Student: The surface this nanobody covers is a mostly helical patch, with a short loop, on a DUF3562 domain-containing protein from Phytohabitans.

The target is: MTSEQDRPLIDEELREQFAVDHLKQALTSDFDDHPATEVEQAVEDAREQYADAPVRDFVPNLVERDARDRLKESG

The starting binder is: QVQLVESGGGLVQAGGSLTLSCVASGRTDSIDDMGWFRQAPGKEREFVAAINLFYGRTNYADSVKGRFTISRDDAKNTVYLQMNSLKPEETAVYYCAAVEVPRRGGRRDLRYYWGQGTQVTVSS

Co-folded model of the target and the binder:
Amino acid sequence: MTSEQDRPLIDEELREQFAVDHLKQALTSDFDDHPATEVEQAVEDAREQYADAPVRDFVPNLVERDARDRLKESG
Amino acid sequence: QVQLVESGGGLVQAGGSLTLSCVASGRTDSIDDMGWFRQAPGKEREFVAAINLFYGRTNYADSVKGRFTISRDDAKNTVYLQMNSLKPEETAVYYCAAVEVPRRGGRRDLRYYWGQGTQVTVSS
Repeated sequence: MTSEQDRPLIDEELREQFAVDHLKQALTSDFDDHPATEVEQAVEDAREQYADAPVRDFVPNLVERDARDRLKESG
Repeated sequence: QVQLVESGGGLVQAGGSLTLSCVASGRTDSIDDMGWFRQAPGKEREFVAAINLFYGRTNYADSVKGRFTISRDDAKNTVYLQMNSLKPEETAVYYCAAVEVPRRGGRRDLRYYWGQGTQVTVSS
């Protein structure tokens, strides 16, 4: 990571949010023995763990790994 | 700890194709994701594509969707970027990147690794 400038929050947040929304849809399908609200919460809990990650472009994939692990443990 | 080496760059005409490779070596068992970024002279480095090494989920920058494909070969610790329909504005140094996530601890333990880059030049 070499960029130190603040990026426009709206653009970065929108790209990440679209990826997170797609992730929630995919995980709701994959973990259909869980309520959709539980899946959404697992994704958001995992996302909070990466709130300060300096390279945001990896965050949706990192969140997927953690959210899947949380859902496997609860199911 | 982790070393990334890119290859496959070169000169190609607009509309052409190239495949980049990134070989990871060292202690690679903690690597969660690998991906590609690029940087043209005088511009900020920008994201191109990423792949999760456990679930295979891919993500692409909007500007390359439909034309670029990221894939992996786990047996060779190698990630590929297939680039089709290349445009002159995609001339840049392409960098492989990896993120290491410890299985315990917090997000402050993330480690990022970067290759030295491979030049892609797309002529009109």

How should I read the replacements?

Tutor: Each step is compared with the incumbent, the best design so far. Numbering runs sequentially along each chain, without an antibody scheme. All structures and outcomes here are computed predictions, untested by experiment.

Student: In CDR2, binder Y55 lies against target E64, R65 and R68 and hydrogen-bonds to K72. How do you rate Y to F at position 55 for binding?

Tutor: Neutral, the predictions suggest, so the incumbent stays. The ring keeps its packing while the bond to K72 goes, so that bond seems dispensable.

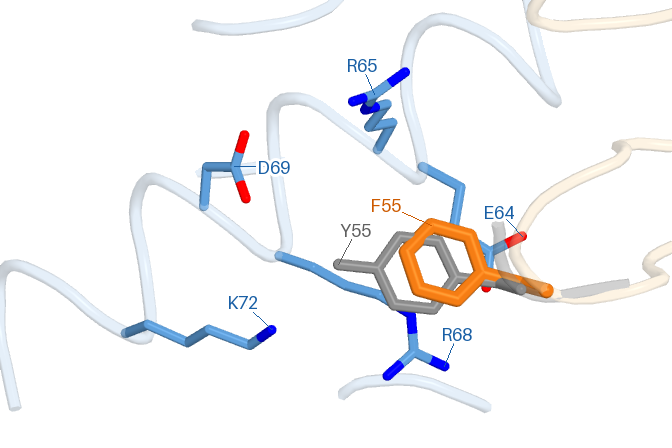
Y to F at position 55, with the old side chain gray, the new one orange, and target E64, R65, R68, D69 and K72 blue. In every panel, a dashed line is a polar contact in that particular model; only those that persist from model to model count as bonds in the text.

Student: In CDR1, binder D33 touches target F58 and N61, hydrogen-bonding to the latter. Would D to P at position 33 make a stronger or weaker candidate?

Tutor: Stronger, as modelled, and it becomes the incumbent. Proline gives up that bond but adds target L62 to its packing, probably suiting this hydrophobic spot better than a carboxylate. Nearby, binder N52 gains a hydrogen bond to N61, and contacts around target R65 rearrange.

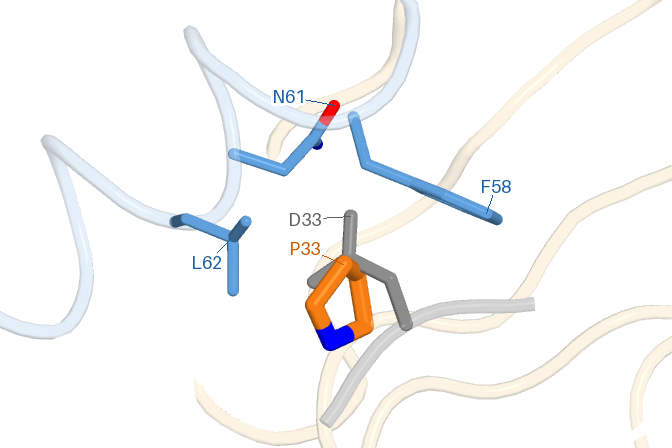
D to P at position 33, beside target F58, N61 and L62.

Student: In CDR3, binder Y112 rests on target P54, V55 and F58. Pick the word for binding after Y to K at position 112: stronger or weaker?

Tutor: Much weaker, by prediction. No reliable pose emerges, but a charged, flexible chain is presumably a poor substitute for a ring on these nonpolar residues.

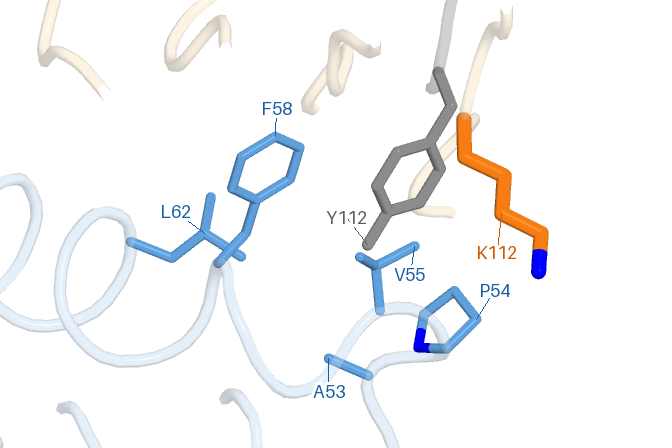
Y to K at position 112, with target P54, V55 and F58.

Student: In CDR2, binder R57 has a salt bridge to target E64 and a backbone hydrogen bond with N61, and sits near R68. Would R to T at position 57 be an upgrade?

Tutor: Yes, a predicted upgrade, and it is carried forward. Threonine touches and hydrogen-bonds to E64. Removing a positive charge near R68 may outweigh losing the bridge, the backbone bond and binder Y55's bond to target K72.

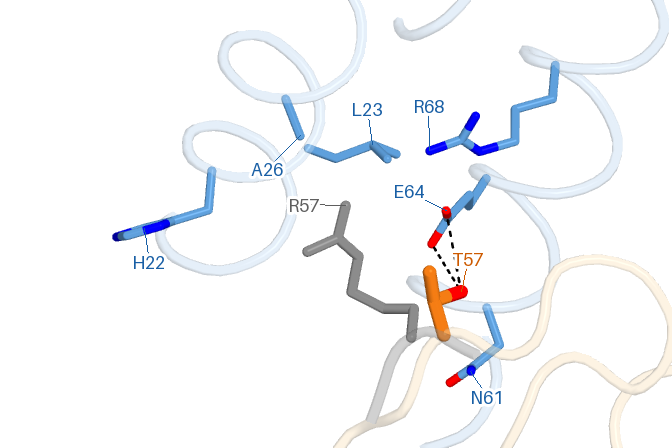
R to T at position 57, near target N61, E64 and R68.

Student: Binder S30, in CDR1, only grazes target R65. Can I order S to G at position 30 without worrying about losing binding?

Tutor: Yes, binding is expected to hold steady, though the incumbent keeps serine. Glycine is just as peripheral, so there seems little to gain or lose.

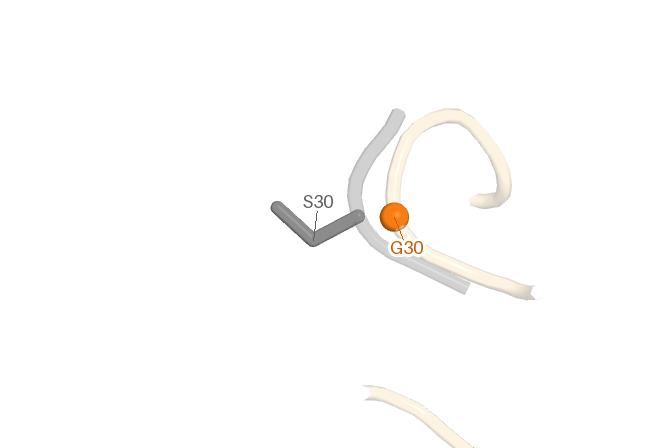
S to G at position 30, with no target residue close enough to show.

Student: Binder P102, in CDR3, has no lasting contact with the target. Is P to R at position 102 likely to strengthen binding?

Tutor: Yes, according to the predictions, and this is the new incumbent. Arginine makes no lasting contact either. Elsewhere, binder D32 trades a backbone hydrogen bond for a salt bridge with target R65, binder F54 returns to R65, and binder Y55 reaches target D69. The effect may be indirect, through the loop's shape.

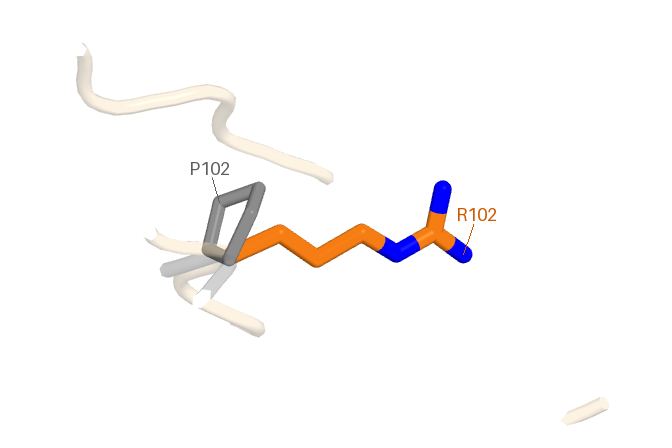
P to R at position 102, with no target residue in close range.

Student: Binder R104, in the same loop, also lacks a steady partner on the target. Rate R to S at position 104.

Tutor: Most likely neutral for predicted binding, so the incumbent stands. Serine finds no partner either, which may explain the indifference.

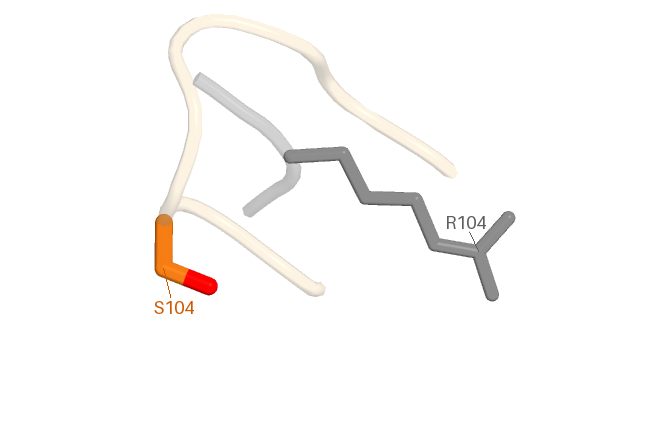
R to S at position 104, with the old binder laid onto the new pose and no target residue nearby.

Student: Binder V101, in CDR3, brushes target Y50 and L62. Would V to L at position 101 give a stronger or weaker candidate?

Tutor: Far weaker, in the computed outcome. Leucine leans on target R65, which loses its salt bridge with binder D32 and its contact with binder F54. Binder Y55 also stops packing against target D69. The longer side chain may disturb the arrangement around R65.

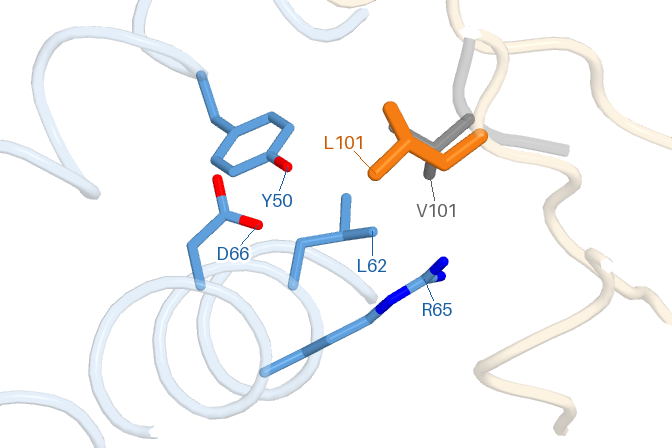
V to L at position 101, among target Y50, L62, R65 and D66.

Student: Binder Y112 still covers target P54, V55 and F58. Which word fits Y to L at position 112: stronger or weaker?

Tutor: Weaker, as predicted. Leucine holds V55 and F58 but misses P54. Being hydrophobic is apparently not enough without the ring's reach.

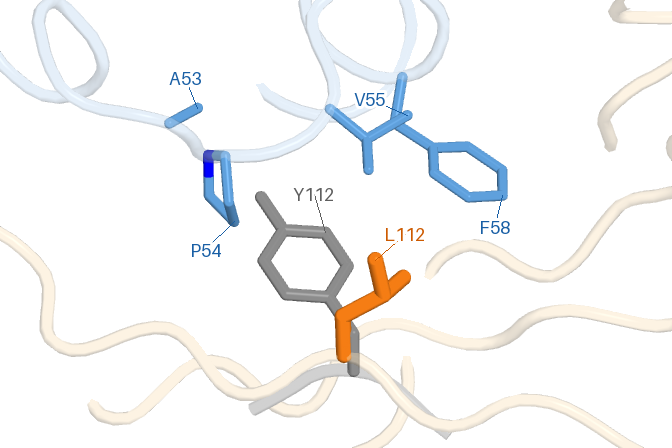
Y to L at position 112, facing target A53, P54, V55 and F58.

Student: Binder T57 touches and hydrogen-bonds to target E64. Suppose someone went back, with T to R at position 57. Would that be an upgrade?

Tutor: No, a modelled downgrade. The salt bridge to E64 and backbone bond with target N61 return, but so does the like charge near R68, and binder Y55 loses a hydrogen bond to target D69. A salt bridge seemingly need not pay when repulsion comes with it.

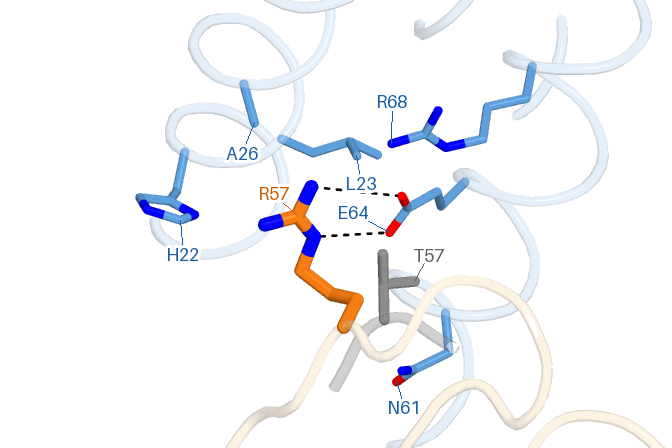
T to R at position 57, near target N61, E64 and R68.

Student: Binder Y55 now lies along target R65, R68, D69 and K72, hydrogen-bonded to D69. Can I order Y to E at position 55 without losing binding?

Tutor: No, predicted binding drops. Glutamate forms a salt bridge with R68 but gives up the other packing and approaches the negative target E64. One charge pair probably cannot replace the ring's broad contact.

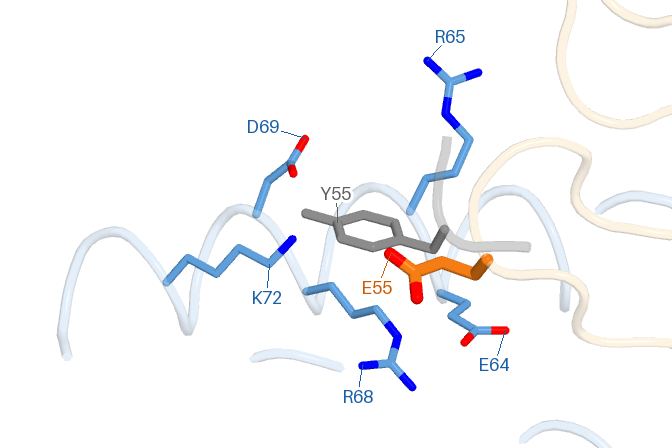
Y to E at position 55, alongside target E64, R65, R68, D69 and K72.

Student: Binder V99, in CDR3, sits against target F58. Is V to R at position 99 likely to strengthen binding?

Tutor: No, it is predicted to weaken it greatly, and no trustworthy pose results. A long, charged side chain probably cannot fit where valine meets the aromatic ring.

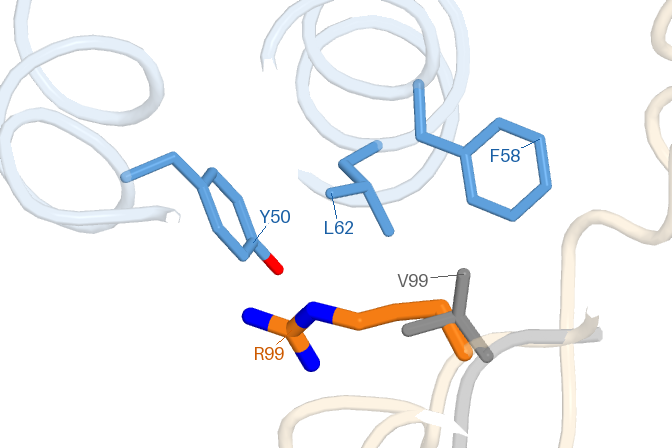
V to R at position 99, with target Y50, F58 and L62.

Student: Binder F54, in CDR2, rests against target R65. How would you rate F to L at position 54?

Tutor: Harmful to computed binding. Leucine makes no steady contact, and neighbouring binder Y55 loses its hold on target D69 and K72. A flat ring may both suit the arginine and help position Y55.

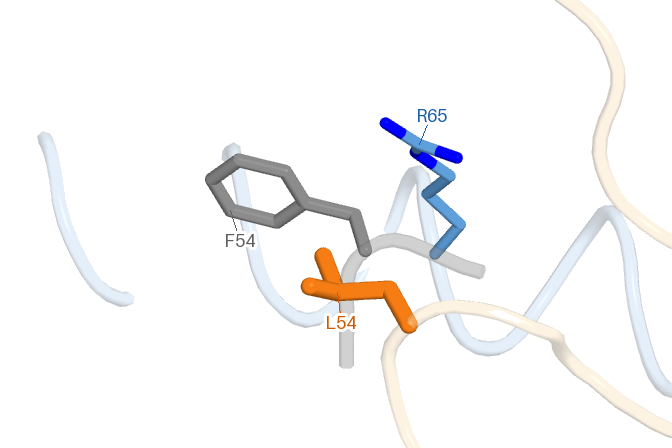
F to L at position 54, by target R65.

Student: Back at binder Y112, on target P54, V55 and F58, would Y to R at position 112 be a stronger or weaker candidate?

Tutor: Much weaker, the predictions say. Arginine keeps only V55, and binder F37 in the framework loses its own contact with that residue. As with lysine, charge seems ill suited to this patch.

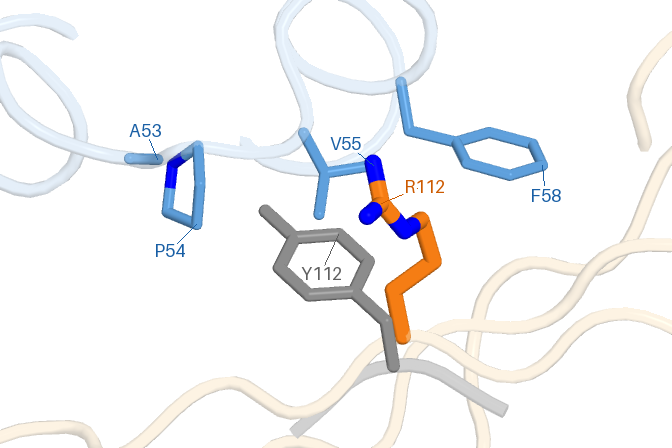
Y to R at position 112, facing target A53, P54, V55 and F58.

Student: Binder Y55 has its ring along the target helix and its hydrogen bond to D69. On this incumbent, pick the word for Y to F at position 55: stronger or weaker?

Tutor: Weaker, by prediction. Phenylalanine touches target E64, R65 and R68 but leaves D69 and K72, and binder F54 slips off R65. The same replacement was neutral in the first step, when the bond went to K72. The hydroxyl's value apparently depends on its partner and surroundings.

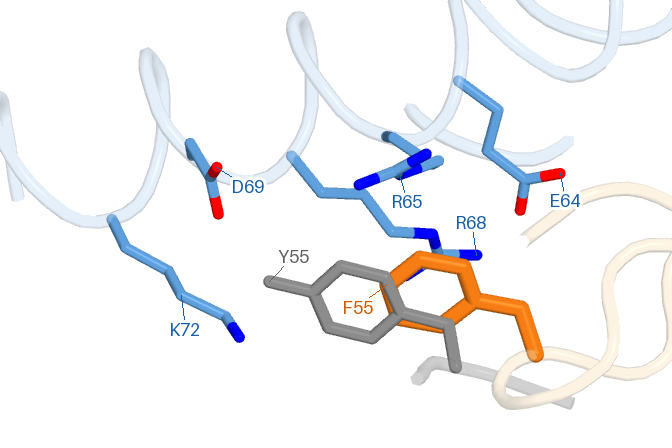
Y to F at position 55, alongside target E64, R65, R68, D69 and K72.

Student: Binder M34, in CDR1, hardly reaches target F58. Suppose someone swapped M to F at position 34. Is that an upgrade?

Tutor: No, a predicted downgrade. Contact with F58 stays marginal, while binder N52 loses its hydrogen bond to target N61, and target R65 loses binder D32's salt bridge and F54's packing. The rigid ring may shift the surrounding loops.

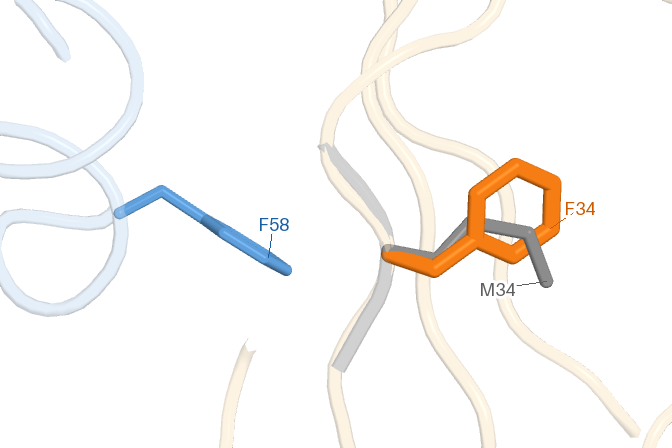
M to F at position 34, near target F58.

Student: Next door, binder G35 just skims target F58. Can I order G to L at position 35 without worrying about binding?

Tutor: No, binding is expected to fall sharply. There is no dependable pose to inspect, but leucine may fill space that F58 needs.

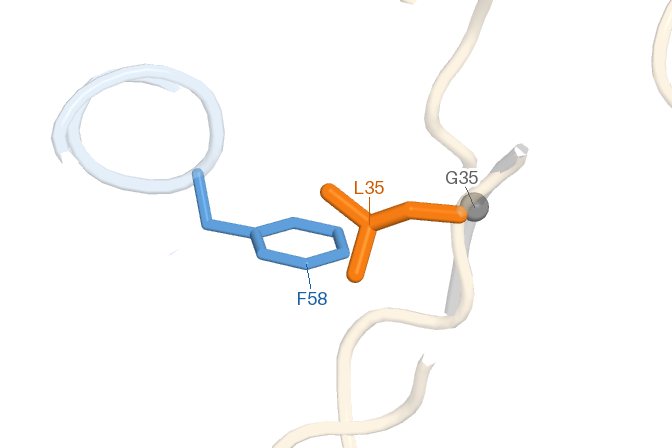
G to L at position 35, with the variant laid onto the earlier design's pose beside target F58.

Student: Which design comes out best overall?

Tutor: The one carrying D to P at position 33, R to T at position 57 and P to R at position 102. It is predicted to be far better than the start, with a confidently modelled interface.

Its sequence is: QVQLVESGGGLVQAGGSLTLSCVASGRTDSIDPMGWFRQAPGKEREFVAAINLFYGTTNYADSVKGRFTISRDDAKNTVYLQMNSLKPEETAVYYCAAVEVRRRGGRRDLRYYWGQGTQVTVSS

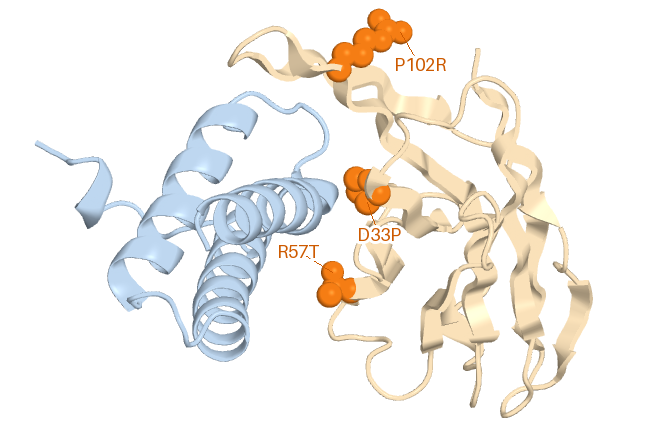
The whole final complex, with the target pale blue, the binder pale orange and the side chains that differ from the start as orange spheres.

Student: So what does this target want from a binder?

Tutor: The predictions favor a close, nonpolar fit around target F58, supplied by binder P33, F37, A50, A97 and V99, with G35 leaving room and the ring of Y112 extending to target P54 and V55.

Along the polar helix, they favor hydrogen bonds from binder N52 and N59 to target N61, and a small, neutral T57 at target E64. Acidic D32 and aromatic F54 on the binder hold target R65, while binder Y55 offers both a ring and a hydroxyl for target D69. Arginine is preferred to proline at binder position 102, apparently indirectly.

They argue against positive charge at binder positions 57, 99 and 112, extra bulk at 34, 35 and 101, and giving up the rings at 54, 55 and 112.